Client: The site I am looking at on aspartate 1-decarboxylase features a phenylalanine on a strand near the end of the chain. My binder is a nanobody, numbered sequentially rather than by an antibody scheme.

Target: MLMNMLRSLLKSKIHRATVTGGDVNYIGSITIDKKLMDLVDLWSGEEVLVVDNTNGERLVTYAIEGEENSGVIFMNGAAAHKIKKGDSITIIAFAQSETRIKSKVILVGKDNKFVNFLGE

Starting nanobody: QVQLQESGGGLVQAGGSLRLSCAASGTIKRGAQMGWYRQAPGKEREFVAAIKRSGNIAYADSVKGRFTISRDNAKNTVYLQMNSLKPEDTAVYYCAVTEQPPGTDILTYYWGQGTQVTVSS

Backbone model:
């Protein structure tokens, strides 16, 4: 039990969101509907792994808050070269911990609205 | 198989309160989500609230702050406390249990028969 090892553990996941837009000229980040961020305990400025289920690309960036209940998922900066409007993506954040943590994972559907909590 | 029975619907004046209950019979998987949906005449069924055994809760924006979902895991029962009711809350309210096979995002829904809630102005 008292192993002094930090593990990178799944903390937050937004599964199969649809990208609503992007602009290569913006400062690099991903804009995410605040409602979705709150549901998965994701803070503005947190590092995220973004996996594009449509084309297989993956990249690391950080989250910023979008308008609550807007459904926005917007690729800012260089990420917009790889991840395009209409793509299905999964947004993942990790935490460093010496002990197990309880992750928050959601599935979203039409207009990036909450459908279900996943896992347990 | 899961079978669901709602109760607690009825007619209430605007500003009033109702408490819905839904008892589930049969085997419910431990990770299953319990929730409430509603359907007004001429509209599609819409999400209202959901709760997991873990305590994760989600609300539709239109009911946040007015409705409270809770569950009694020992009785496999989910509740919806509905306060500050408005005429637009008028709908048939359906209880749902959602199951997710491990490792997938495929969902199976089990639905109750629904209970009518009518809010008069």
């Amino acid at each position: 039990m008292l192993m002094n090892m930090l593990r990178s553990l799944l903390k937050s996941k937004i599964h199969r969101a649809t990208v609503t837009g992007g602009d290569v000229n913006y400062i690099g980040s991903i804009t995410i509907d605040k409602k979705l961020m709150d549901l998965v305990d994701l803070w503005s400025g947190e590092e995220v792994l973004v996996v594009d289920n449509t084309n297989g690309e993956r990249l690391v960036t950080y989250a910023i808050e979008g308008e609550e209940n807007s459904g926005v998922i917007f690729m800012n900066g260089a990420a917009a070269h790889k991840i395009k409007k209409g793509d299905s993506i999964t947004i993942i954040a990790f935490a460093q911990s010496e002990t197990r943590i309880k992750s928050k994972v959601i599935l979203v559907g039409k207009d990036n609205k909450f459908v279900n909590f996943l896992g347990e | 198989q899961v079978q669901l029975q709602e109760s607690g619907g009825g007619l209430v004046q605007a500003g009033g309160s109702l408490r819905l209950s839904c008892a589930a019979s049969g085997t419910i998987k431990r990770g299953a989500q319990m929730g409430w949906y509603r359907q007004a005449p001429g509209k599609e069924r819409e999400f209202v609230a959901a709760i997991k055994r873990s305590g994760n809760i989600a609300y539709a924006d239109s009911v946040k702050g007015r409705f409270t979902i809770s569950r009694d895991n020992a009785k496999n029962t989910v509740y919806l406390q509905m306060n500050s009711l408005k005429p637009e809350d008028t709908a048939v309210y359906y209880c749902a249990v959602t199951e997710q096979p491990p490792g997938t995002d495929i969902l199976t829904y089990y639905w109750g028969q629904g209970t009518q809630v009518t809010v008069s102005s």

Consultant: That is the target's Phe117, with Phe114 and Asn116 close by. All structures and outcomes here are model predictions, not measurements. Each mutant is compared with the parent sequence, meaning the best design so far.

Client: What does changing the binder's asparagine 56 to lysine do?

Consultant: It is expected to hurt badly. Asn56, in CDR2, rests against the target's Phe117, whereas the mutant has no reliable pose. Repulsion from the target's nearby Lys104 is a plausible cause.

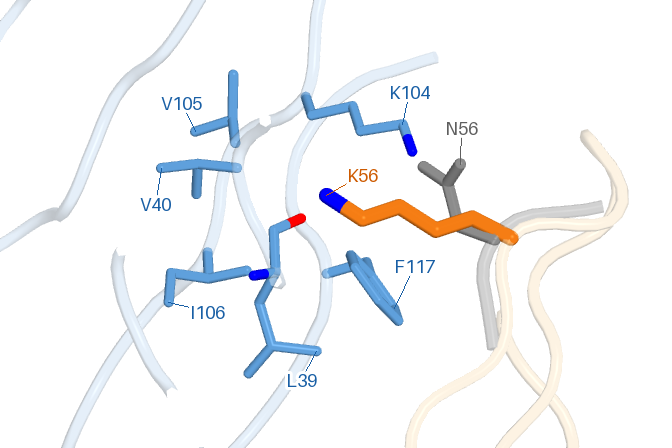
Asparagine 56 to lysine, overlaid on the earlier pose near target Lys104 and Phe117, with the old side chain gray, the new orange and target residues blue. Here and below, any dashes link polar atoms that lie close in one sampled model; the text counts only contacts that most of the models share.

Client: And glutamine 33 to methionine, in CDR1?

Consultant: Binding is far less likely, by the model. Gln33 hydrogen-bonds to the target's Asn116 and Phe117 backbone. Methionine lacks that amide, which may be why no convincing complex emerges.

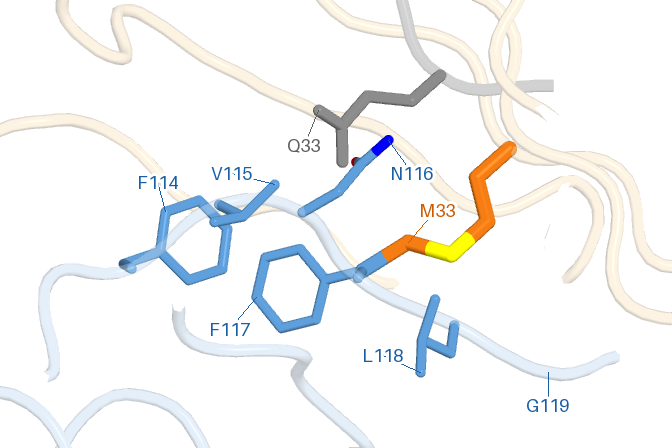
Glutamine 33 to methionine, beside target Asn116 and Phe117.

Client: Glutamine 33 to histidine?

Consultant: It is inferior by the score. Histidine keeps the backbone bond to the target's Phe117 but loses Asn116. The ring probably cannot bridge both as glutamine does.

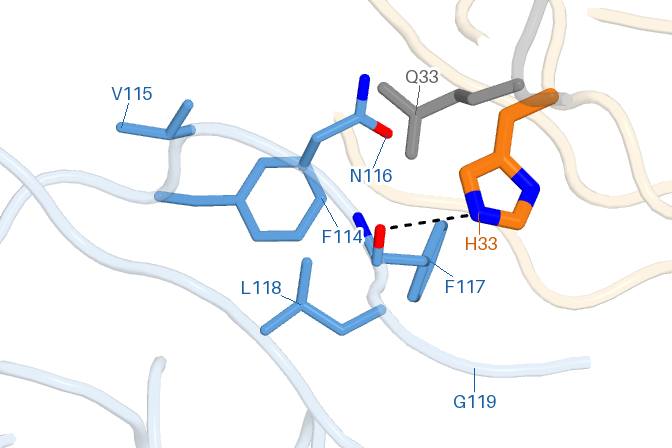
Glutamine 33 to histidine, with target Asn116 and Phe117.

Client: What about asparagine 56 to arginine?

Consultant: This mutant is predicted to bind much more weakly. Asparagine's contact with the target's Phe117 gives way to an uncertain pose, again suggesting that a long, positive side chain is unwelcome near Lys104.

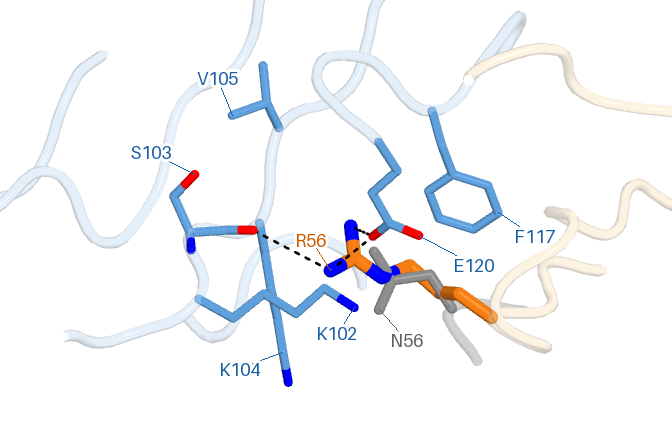
Asparagine 56 to arginine, near target Lys102, Lys104 and Phe117.

Client: Asparagine 56 to aspartate, with threonine 98 to serine in CDR3?

Consultant: The pair is expected to help, and the mutant becomes the parent sequence. Asp56 keeps the target's Phe117 and adds a salt bridge to Lys104. Ser98 hydrogen-bonds to the target's Asn116, where threonine only made packing contact. Either replacement could be responsible.

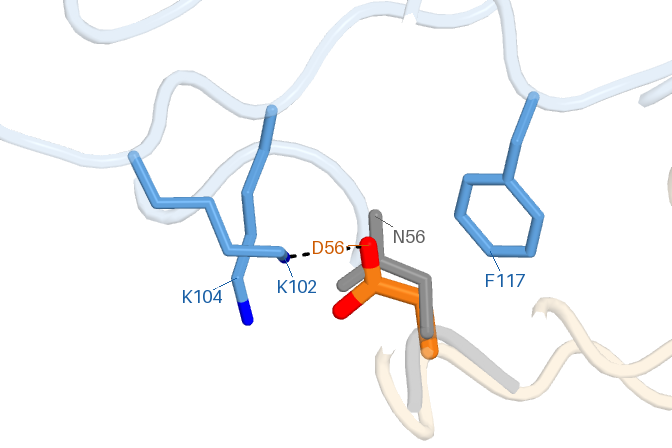
Asparagine 56 to aspartate, with target Lys104 and Phe117.

Client: Glutamine 33 to leucine, with tyrosine 109 to glutamate in CDR3?

Consultant: That is far inferior by the score, with no dependable pose. Leucine cannot make glutamine's hydrogen bonds, while Tyr109 only grazed the target's Val115. I suspect leucine, but the effects are not separated.

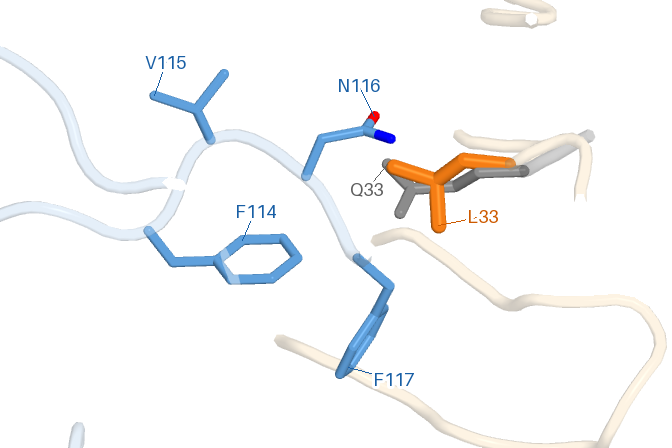
Glutamine 33 to leucine, overlaid on the earlier pose beside target Asn116 and Phe117.

Client: Aspartate 56 to leucine?

Consultant: Predicted binding is about unchanged, so the parent sequence stays. Leucine lies against the target's Lys104 and Phe117. The salt bridge goes, as does one between binder Asp61 and target Lys35, but nonpolar contact may compensate.

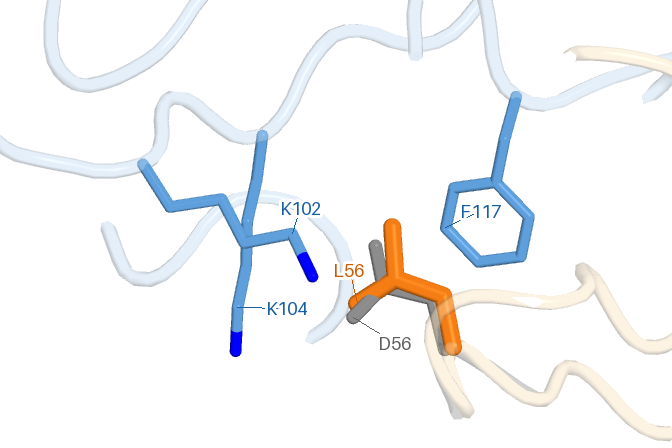
Aspartate 56 to leucine, with target Lys104 and Phe117.

Client: Lysine 52 to arginine, in CDR2?

Consultant: It is predicted to bind more tightly, and is carried forward. Both residues touch the target's Phe117 and hydrogen-bond to the Gly119 backbone, while binder Gln33 gains contact with target Phe114. Arginine's flat guanidinium group may suit the aromatic ring better.

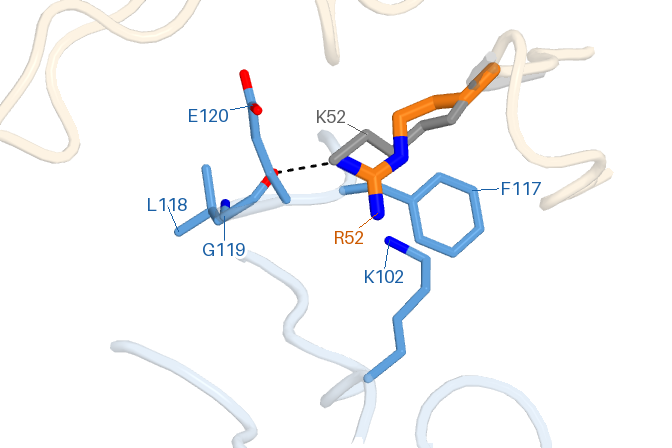
Lysine 52 to arginine, near target Phe117 and Gly119.

Client: Glycine 31 to proline, in CDR1?

Consultant: By the model, it is much less likely to bind. Glycine brushes the target's Glu120, and proline has no lasting contact. Binder Gln33 also loses target Phe114 and its bond to the Val115 backbone, so proline may distort the loop.

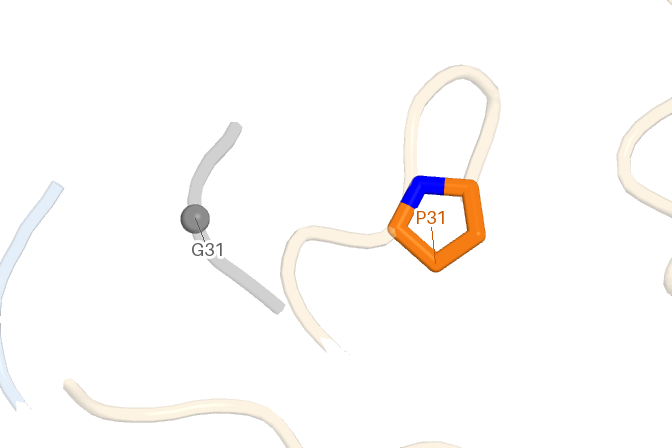
Glycine 31 to proline, with the old binder overlaid on the new pose and no target residue near enough to draw.

Client: Alanine 50 to valine in CDR2, plus aspartate 105 to serine in CDR3?

Consultant: Together they are expected to hurt considerably. Valine contacts the target's Phe114 and Phe117 more than alanine does, but serine gives up a hydrogen bond to His15 and a salt bridge to Arg16. Binder Gln33 loses contacts too. Crowding, the missing charge or both could explain it.

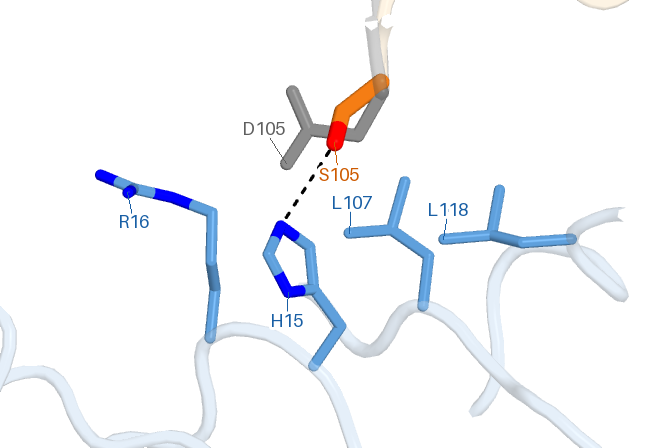
Aspartate 105 to serine, near target His15 and Arg16.

Client: The binder's leucine 107 to tyrosine?

Consultant: Much weaker binding is predicted. This CDR3 leucine nestles against the target's own Leu107 and Asn116. With tyrosine the model finds no trustworthy pose, perhaps because the ring is too large.

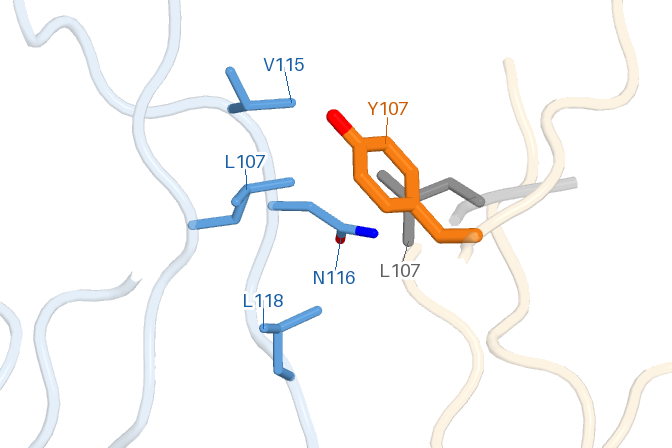
Binder leucine 107 to tyrosine, near target Leu107 and Asn116.

Client: Aspartate 56 to glutamine, with tyrosine 59 to aspartate, both in CDR2?

Consultant: The score rates this inferior. Gln56 keeps the target's Phe117 but loses the Lys104 salt bridge. Asp59 retains a backbone hydrogen bond to target Lys35 and adds a salt bridge there. These contacts do not settle which replacement is costly.

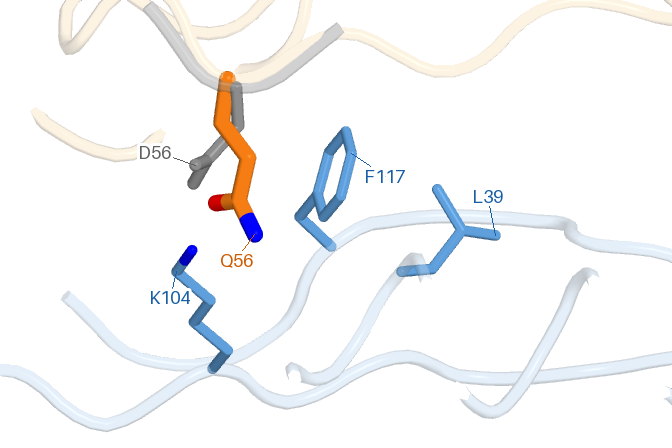
Aspartate 56 to glutamine, with target Lys104 and Phe117.

Client: Glycine 31 to asparagine?

Consultant: It is more likely to bind, by the model, and joins the parent sequence. Asparagine skims the target's Gly119 as well as Glu120, too small a change in contacts to explain the gain.

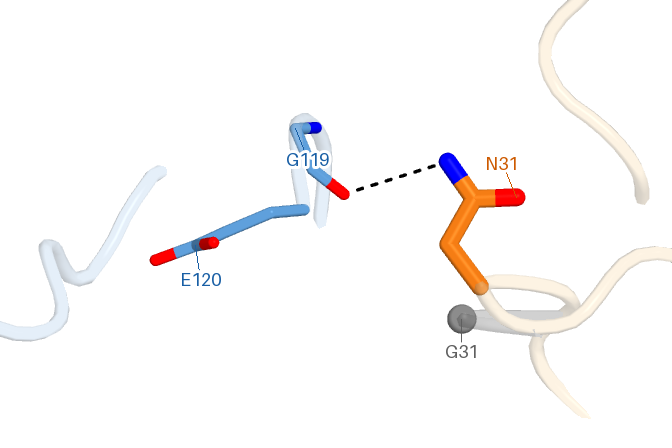
Glycine 31 to asparagine, near target Gly119 and Glu120.

Client: Glutamine 33 to serine?

Consultant: The replacement is expected to hurt. Serine still hydrogen-bonds to the target's Asn116, but loses Phe114 and the backbone bonds to Val115 and Phe117. It is probably too short.

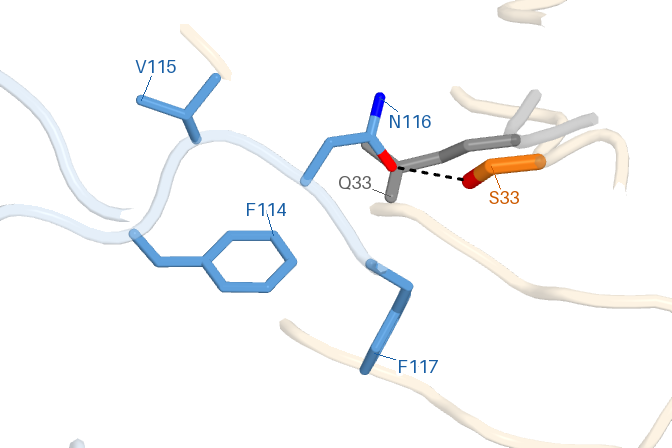
Glutamine 33 to serine, beside the target strand from Phe114 to Phe117.

Client: Aspartate 56 to glycine?

Consultant: This is far inferior by the score. In the current parent sequence, Asp56 leans on the target's Phe117 without a steady salt bridge. Glycine hardly reaches the ring, suggesting that side-chain contact matters here.

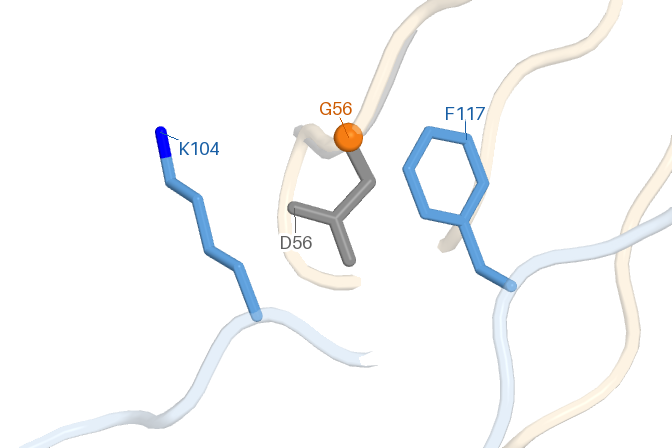
Aspartate 56 to glycine, near target Lys104 and Phe117.

Client: Asparagine 31 to glycine, with aspartate 56 to tyrosine?

Consultant: The mutant is predicted to bind far more weakly. No credible pose remains, in place of light contact with the target's Gly119 and Glu120 and packing on Phe117. Earlier designs dock with Gly31, so tyrosine's bulk is the likelier cause.

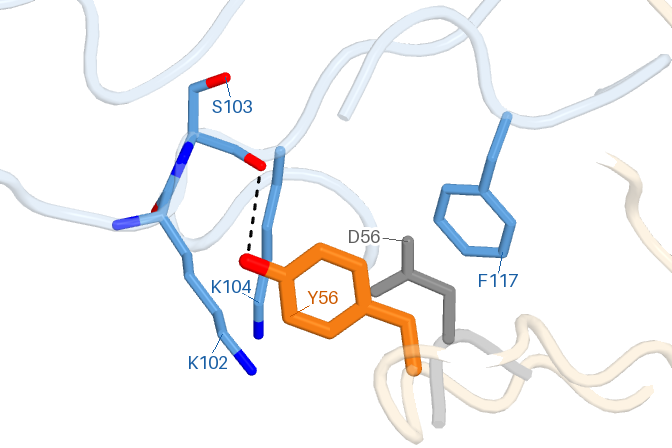
Aspartate 56 to tyrosine, near target Lys104 and Phe117.

Client: Which design is best overall?

Consultant: The one with Asn31, Arg52, Asp56 and Ser98. It is far superior to the start by the score, and its predicted interface is confident.

Final nanobody: QVQLQESGGGLVQAGGSLRLSCAASGTIKRNAQMGWYRQAPGKEREFVAAIRRSGDIAYADSVKGRFTISRDNAKNTVYLQMNSLKPEDTAVYYCAVSEQPPGTDILTYYWGQGTQVTVSS

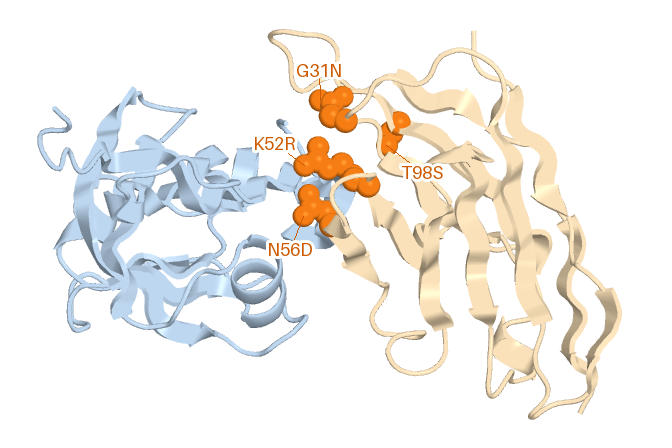
The final complex, with the target pale blue, the binder pale orange and the changed side chains as orange spheres.

Client: What does this target want from a binder?

Consultant: The predictions favor close contact along its Phe114 to Gly119 stretch. On the binder, that means glutamine at 33 bonding to Asn116 and the backbone, arginine at 52 against Phe117, and a modest side chain at 56, aspartate or leucine. Binder Phe47 and Ala58 cover target Phe114, while Ser98 bonds to Asn116 and Gln100 to the Gly119 backbone. Asparagine is preferred at 31, and leucine at 107. Binder Asp105 suits target His15 and Arg16, though its contribution is not isolated. The predictions disfavor lysine, arginine, glycine or tyrosine at 56, proline at 31, tyrosine at 107, and every replacement tried at 33.